The target is a bacterial HTH marR-type domain-containing protein: MSSSEPDTWFRFVRAHRCLIREIERRLAAAGLPAYAWYDALWGLESGPNGTRRMNELADVMAIERYNLTRLIDRLEAEGLVARSRASDDGRGACASITESGKVLRKKMWQIYEGAVDELFLAQFDDQQQRFFSDALERAASAARNSSRAV

The starting antibody Fv, numbered sequentially along each chain: VH: EVQLVQSGAEVKKPGASVKVSCKASGYIDLKDYTHWVRQAPGQGLEWIGGINPIHDYTKYRQKFQGRVTMTADTSTSTVYMELSSLRSEDTAVYYCARPDGIGRGGGRRRRLTVWGQGTLVTVSS VL: DVQVTQSPSSLSASVGDRVTITCRSSQSKSPIALRKRLSWYLHKPGKAPQLLIYEGSKRASGVPDRFSGSGSGTDFTLTISSLQPEDFATYYCMQAQASPVTFGQGTKVEIK

This is the structural model for those sequences.
């Protein structure tokens, strides 16, 4: 490796930050909310009947439960999400995407999809995308396994 | 290896609707669009639109907006294209097509690698 | 809409001939080079279209070496170095840089 090349970790962190910043800018220019709203709405919509337990949603989004609760409060206030109790155990909190939430998510998807294709996917050929996808999943799995203290 | 199998030829009267199915044999990655392309007699290929089943999202060429509806049944790996208010100029072979990205992640999203066999739709009075 | 225009609309050639087809885009709508979203297809009557070249110059799986693609900016070329009997068909370029996806009008390669 050349001594003049930045390390891979630094480039990963900076690329992610730059990509999210540009996606946020495009969402804002279209009058749409922050990326975190898309992430939560999709996390719910992709669940069974558009519903997840709050701890499951936090895991899917890879964020702390505390930060998720605040986000869901905002989404509920906007009518995009509804809270309920888990039917199976009667005590766990669940969240469900509403029809208004699905409409917003689809509007955001159009912007998000275009940006990811232009800014990220277009930088790689098929082999590079496969390699990078596999490598990123290994890193994410290592981090998840590390936090599962017994 | 995936194959796309389409429903059979149709003969329709002007003003009717037609619904063409496209079933994937084998596993497909629902994160990719399935596209519809047609060729009228003596004409070139014309893109109609596409559907992303996992995001429940469709996009249509403007000239078909209001006349075309694309739907998906993910449990049977089947997509559908319905074209209404048929005219004689809608006589064409209709193809479904999609990227080759099954089970691999990171889509090959902007090329049409896999094609159905085509469905002839004839609109005659 | 991004339009792509092919030249020629048709040509007559003999087996063994070198054939060149051009595709020109009316514009490029993003920082991504159009080349990254430009592909070529072969189409014979009664058969489904077949992908030949993607990303301007990469051969699809199973496509013979006699097919090559080149170009940049808004101008692209498909070359068949030595035409074979199975190559008499209509050829299309396609841009997928911008929605709607658009095809060229086609170039029919006929036996002379």
């Amino acid at each position: 490796m050349s001594s003049s090349e930045p390390d891979t970790w630094f480039r990963f962190v900076r690329a992610h930050r730059c990509l999210i910043r540009e996606i946020e800018r495009r969402l804002a220019a279209a009058g749409l909310p922050a990326y975190a709203w898309y992430d939560a709405l999709w996390g719910l919509e992709s669940g069974p009947n558009g519903t997840r337990r709050m701890n499951e949603l936090a895991d899917v989004m890879a964020i702390e439960r505390y930060n998720l609760t605040r986000l869901i409060d905002r989404l509920e206030a906007e009518g995009l999400v509804a809270r309920s109790r888990a039917s199976d155990d009667g005590r766990g909190a669940c969240a469900s995407i509403t029809e208004s939430g699905k409409v917003l998510r689809k509007k955001m998807w159009q912007i998000y999809e275009g940006a990811v294709d232009e800014l990220f996917l277009a930088q790689f050929d098929d082999q590079q995308q496969r390699f990078f996808s596999d490598a990123l999943e290994r890193a994410a799995s290592a981090a998840r396994n590390s936090s599962r203290a017994v | 290896e995936v194959q796309l199998v389409q429903s059979g030829a149709e003969v329709k009267k002007p003003g009717a609707s037609v619904k063409v199915s496209c079933k994937a044999s084998g596993y497909i990655d629902l994160k990719d669009y399935t596209h519809w392309v047609r060729q009228a007699p003596g004409q070139g290929l014309e893109w109609i639109g596409g559907i992303n089943p996992i995001h429940d999202y469709t996009k249509y060429r403007q000239k078909f907006q209001g006349r075309v509806t694309m739907t998906a049944d993910t449990s049977t790996s089947t997509v559908y294209m319905e074209l209404s208010s048929l005219r004689s100029e809608d006589t064409a072979v209709y193809y479904c097509a999609r990227p080759d990205g099954i089970g691999r992640g990171g889509g090959r999203r902007r090329r049409l690698t896999v094609w159905g066999q085509g469905t002839l739709v004839t609109v005659s009075s | 809409d991004v339009q792509v225009t092919q030249s020629p609309s048709s040509l007559s050639a003999s087996v063994g001939d070198r054939v060149t087809i051009t595709c020109r885009s009316s514009q490029s709508k993003s920082p991504i080079a159009l080349r990254k979203r430009l592909s070529w297809y072969l189409h014979k009557p009664g058969k489904a279209p077949q992908l030949l070249i993607y990303e301007g110059s990469k051969r699809a799986s199973g496509v013979p070496d006699r097919f090559s693609g080149s170009g940049s900016g808004t101008d692209f070329t498909l070359t068949i170095s030595s035409l074979q009997p199975e190559d008499f068909a209509t050829y299309y370029c396609m841009q997928a840089q911008a929605s709607p996806v658009t095809f060229g009008q086609g170039t029919k390669v006929e036996i002379k």

Every structure and binding outcome here is computed, not measured.

Trial 1. Heavy His55 rests against target Trp42 and Trp109 and hydrogen-bonds to Arg105, while light Arg37 forms a salt bridge with target Asp117. Could heavy His55→Glu with light Arg37→Tyr cost the binder some of its grip?

Result: Yes, the predicted grip loosens sharply, and the starting design remains the reference. The variant cannot be placed reliably. A carboxylate may sit poorly beside two tryptophans, but either swap could be responsible.

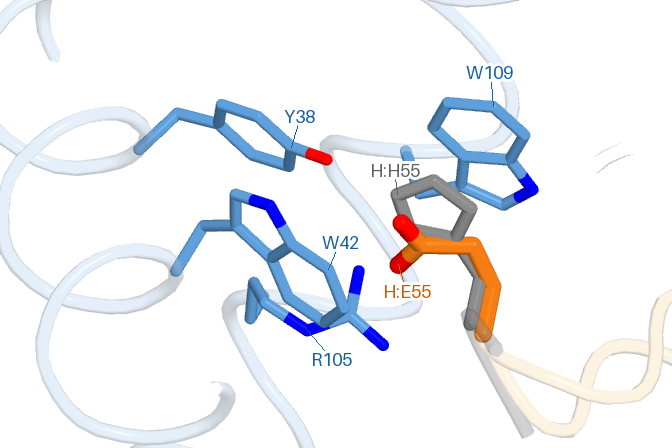
Heavy His55→Glu is overlaid on the reference pose near target Trp42, Arg105 and Trp109, with the old side chain gray, the new one orange and target residues blue. In every panel, a dashed line is a polar contact in that particular model; a bond that most other predictions lack is treated as absent in the text.

Trial 2. Heavy Ile54 touches target Trp42, and heavy Arg110 pairs with target Asp117. Which binds more strongly, the reference or a variant with heavy Ile54→Tyr and heavy Arg110→Leu?

Result: The variant is predicted to be stronger and becomes the reference. Tyr54 still meets target Trp42, while Leu110 makes no lasting contact. An aromatic ring may suit the tryptophan better, though neither swap is tested alone.

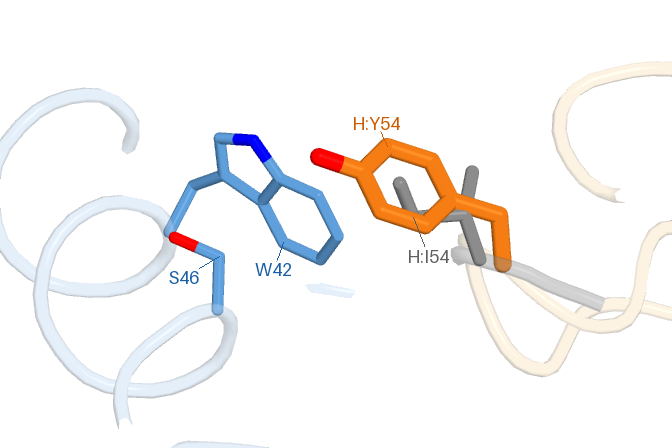
Heavy Ile54→Tyr is shown with target Trp42 and Ser46.

Trial 3. Heavy Tyr57 lies against target Trp109 and hydrogen-bonds to Gln110. What does heavy Tyr57→Phe do to binding?

Result: Nothing notable; predicted binding holds steady, and the reference keeps tyrosine. Phe57 lies against both target residues, suggesting that the ring matters more than its hydroxyl.

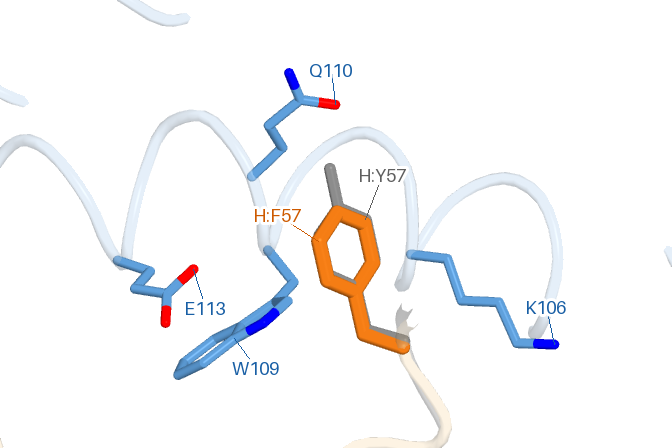
Heavy Tyr57→Phe is shown with target Trp109 and Gln110.

Trial 4. At that same contact with target Trp109 and Gln110, does heavy Tyr57→His weaken or strengthen the grip?

Result: It greatly weakens the predicted grip and is dropped. No dependable pose emerges. Histidine's smaller, more polar ring probably cannot supply the packing that tyrosine and phenylalanine share.

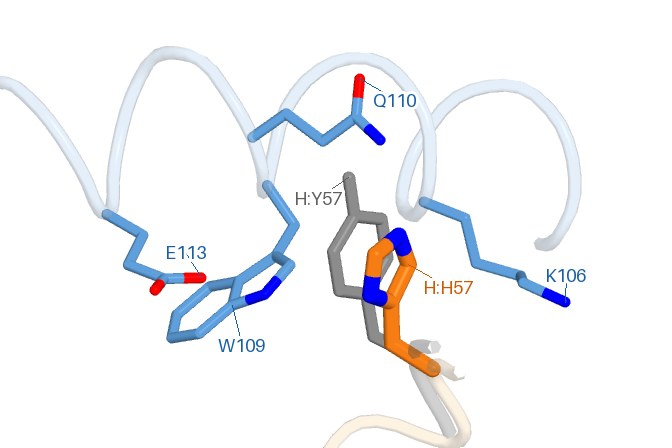
Heavy Tyr57→His is shown with target Trp109 and Gln110.

Trial 5. Light Lys36 has no consistent contact with the target. What's the effect of light Lys36→Asn on binding?

Result: Positive, as modelled, and this variant becomes the reference. Asn36 hydrogen-bonds to the backbone of target Ala122 and touches Asp125. Light Ala33 and Arg37 also settle against target Ala122. A shorter, uncharged side chain may let the binder's loop sit closer.

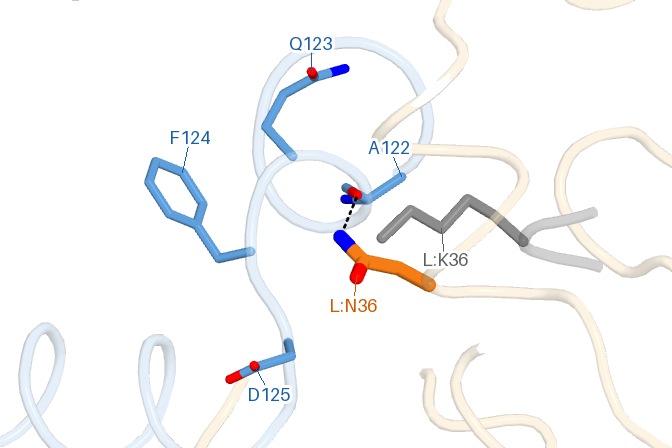
Light Lys36→Asn is shown with target Ala122, Phe124 and Asp125.

Trial 6. Heavy Tyr33 leans on target Glu113 and hydrogen-bonds to it, while heavy Arg109 has no regular partner. Could heavy Tyr33→Arg with heavy Arg109→Tyr cost the binder some grip?

Result: Yes, the computed grip loosens, so neither swap is kept. Arg33 forms a salt bridge with target Glu113, and Tyr109 meets target Asp117. These plausible contacts do not explain the decline.

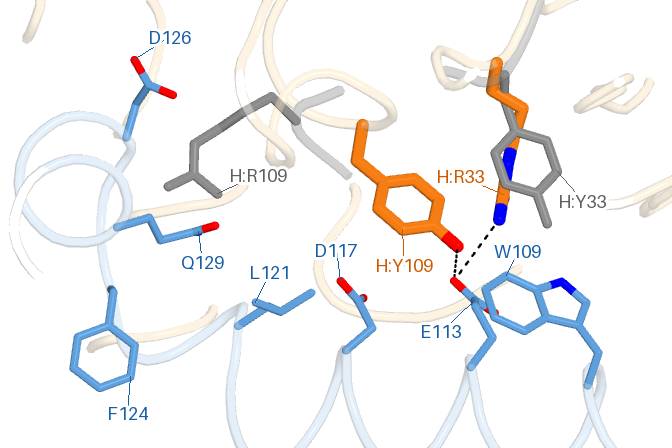
Heavy Tyr33→Arg and Arg109→Tyr are shown with target Trp109, Glu113 and Asp117.

Trial 7. In the reference, heavy Tyr33 holds target Glu113, and heavy Arg108 forms salt bridges with target Glu113 and Asp117. How does heavy Tyr33→Thr with heavy Arg108→Ser rank against it?

Result: The reference is predicted to bind more strongly and stays. Thr33 loses touch with the target, and Ser108 only grazes target Asp126. Giving up both sets of contacts with this acidic patch probably hurts, though each swap's share is unknown.

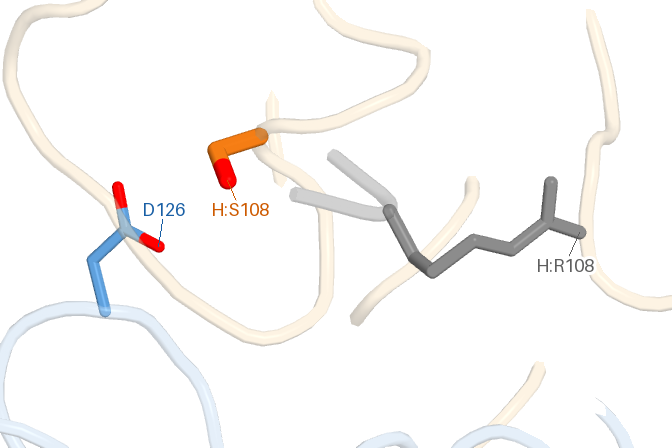
Heavy Arg108→Ser is shown near target Asp126, with the old binder overlaid on the new pose.

Trial 8. Neither heavy Leu110 nor light Pro100 keeps contact with the target. What do heavy Leu110→Arg and light Pro100→Ser together do to binding?

Result: They strengthen predicted binding, and both enter the reference. The restored Arg110 hydrogen-bonds to the backbone of target Leu121 and Phe124. Ser100 has no stable target partner, but nearby light Ala98 now meets target Glu113 and Asp117. Either the new bonds or a shift in the light-chain loop could account for the gain.

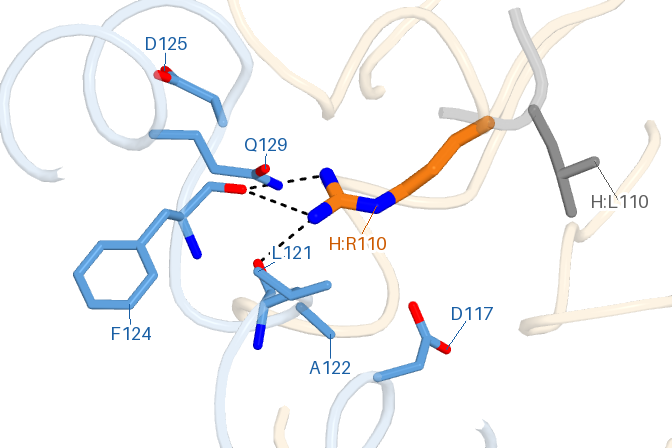
Heavy Leu110→Arg is shown with target Asp117, Leu121 and Phe124.

Trial 9. Heavy Tyr57 rests on target Trp109 and Gln110. Light Glu55 sits against the like-charged target Asp125 and hydrogen-bonds to the Asp126 backbone. Does heavy Tyr57→Asp with light Glu55→Arg weaken or strengthen the grip?

Result: The pair severely weakens the modelled grip and is discarded. The pose is too uncertain to interpret. Given the histidine outcome, losing the heavy Tyr57 ring is a likely cause, but the light swap may contribute.

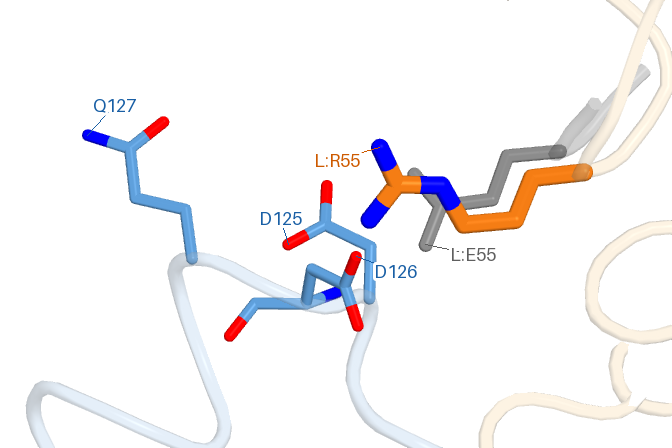
Light Glu55→Arg is overlaid on the reference pose near target Asp125 and Asp126.

Trial 10. Heavy Thr113 has no lasting target contact, while light Arg37 pairs with target Asp117. What's the effect of heavy Thr113→Glu with light Arg37→Ser?

Result: Neutral, by prediction, so the reference stands. Neither new residue engages the target. Heavy Arg110 takes over the salt bridge to target Asp117, which may offset the loss.

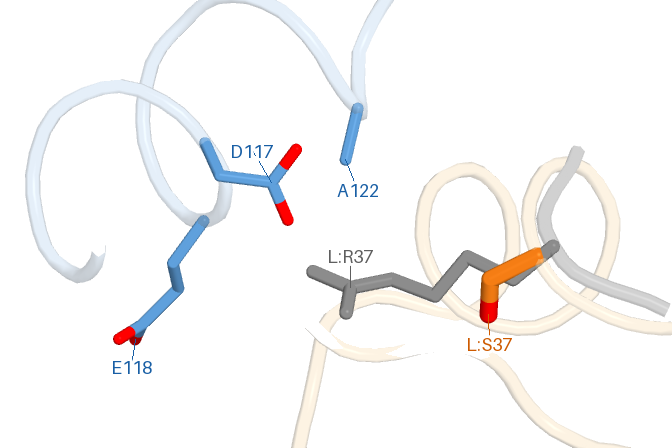
Light Arg37→Ser is shown with target Asp117, Glu118 and Ala122.

Trial 11. Light Ser30 just brushes target Gln123. Could light Ser30→Asn cost the binder some grip?

Result: No, the predicted grip stays about as before, and serine is retained. Asn30 gains a hydrogen bond to target Gln123, which perhaps does little more than replace bonds to water.

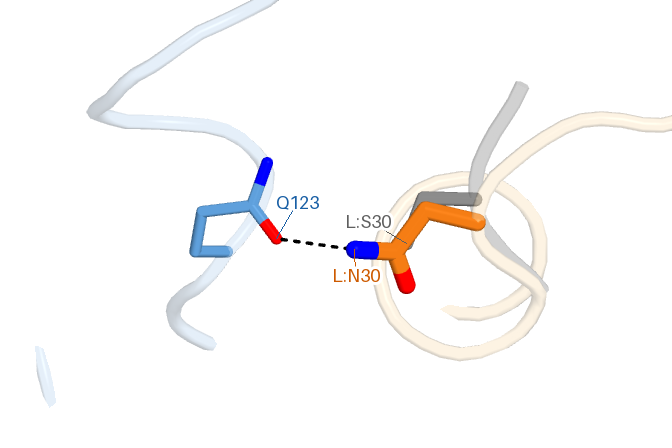
Light Ser30→Asn is shown with target Gln123.

Trial 12. Heavy Arg110 bonds to the backbone of target Leu121 and Phe124, and light Ser30 skims target Gln123. Which binds more strongly, the reference or a variant with heavy Arg110→Pro and light Ser30→Arg?

Result: Neither; the predictions look equivalent, and the reference is unchanged. Both new residues lack lasting target contacts. Heavy Arg108 now pairs with target Glu113 and heavy Arg109 touches target Asp126, so neighbouring arginines may compensate.

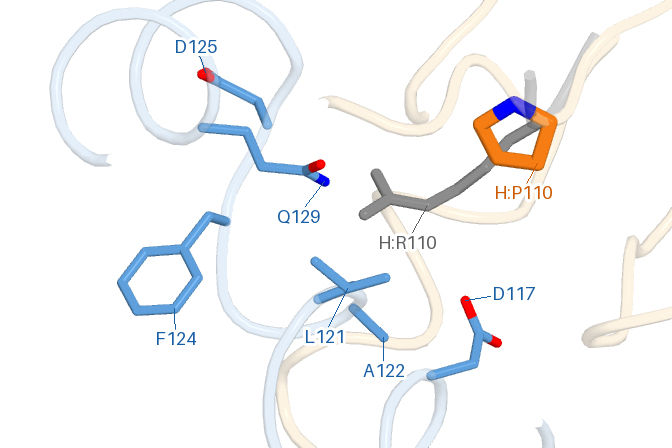
Heavy Arg110→Pro is shown with target Leu121 and Phe124.

Trial 13. Heavy Lys59 scarcely reaches target Gln110, and light Gln97 only grazes target Asp117. What do heavy Lys59→Tyr and light Gln97→Asn do to binding?

Result: They weaken computed binding and are left behind. Both contacts remain marginal. Elsewhere, several polar contacts form, while heavy Arg110 loses its bond to target Phe124. The contacts offer no clear explanation.

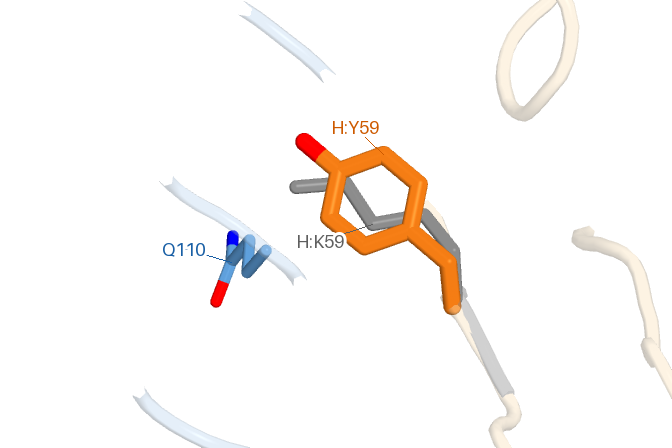
Heavy Lys59→Tyr is shown with target Gln110.

Trial 14. Heavy His55 lies against target Trp42 and Trp109, and its backbone bonds to target Arg105. Light Asn36 bonds to the backbone of target Ala122 and Phe124 and touches Asp125. Does heavy His55→Met with light Asn36→Leu weaken or strengthen the grip?

Result: Neither; the predicted grip is essentially unchanged, and the swaps are not adopted. Met55 preserves histidine's contacts, while Leu36 rests against target Phe124 and Asp125. Packing may substitute for asparagine's hydrogen bonds.

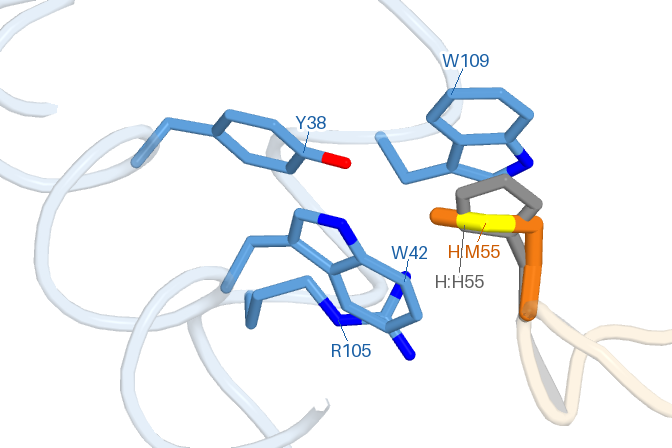
Heavy His55→Met is shown with target Trp42, Arg105 and Trp109.

The best design overall comes from trial 8 and is predicted to bind far better than the start. It carries heavy Ile54→Tyr, light Lys36→Asn and light Pro100→Ser: VH: EVQLVQSGAEVKKPGASVKVSCKASGYIDLKDYTHWVRQAPGQGLEWIGGINPYHDYTKYRQKFQGRVTMTADTSTSTVYMELSSLRSEDTAVYYCARPDGIGRGGGRRRRLTVWGQGTLVTVSS VL: DVQVTQSPSSLSASVGDRVTITCRSSQSKSPIALRNRLSWYLHKPGKAPQLLIYEGSKRASGVPDRFSGSGSGTDFTLTISSLQPEDFATYYCMQAQASSVTFGQGTKVEIK

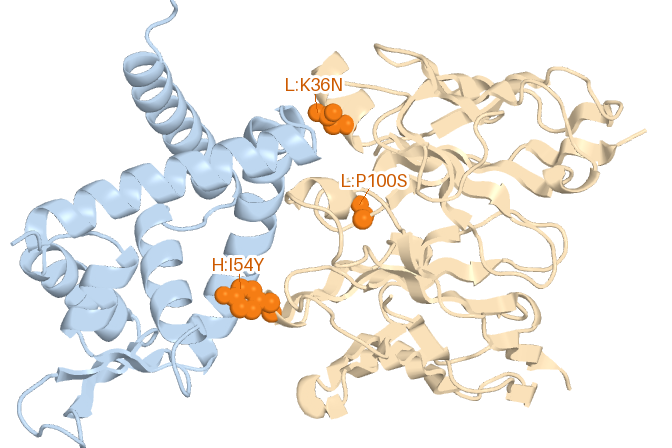
The final complex shows the target in pale blue and the binder in pale orange, with side chains that differ from the start as orange spheres.

Against this target, the predictions favor aromatic or hydrophobic side chains over Trp42 and Trp109: tyrosine at heavy 54, histidine or methionine at heavy 55 and, most clearly, tyrosine or phenylalanine at heavy 57. They also favor an uncharged residue at light 36, asparagine or perhaps leucine, beside target Ala122 to Asp125.

The target's acidic surface appears to suit heavy Tyr33 at Glu113, and arginines near Asp117, Asp126 and Asp134. Heavy Arg104, heavy Arg111 and light Arg37 supply those salt bridges, though light Arg37 and the backbone-binding heavy Arg110 each seem replaceable when another arginine steps in.

The predictions argue against histidine at heavy 57. With less certainty, because the swaps come in pairs, they also disfavor acidic residues at heavy 55 or 57, replacing heavy Tyr33, and combining heavy Tyr59 with light Asn97.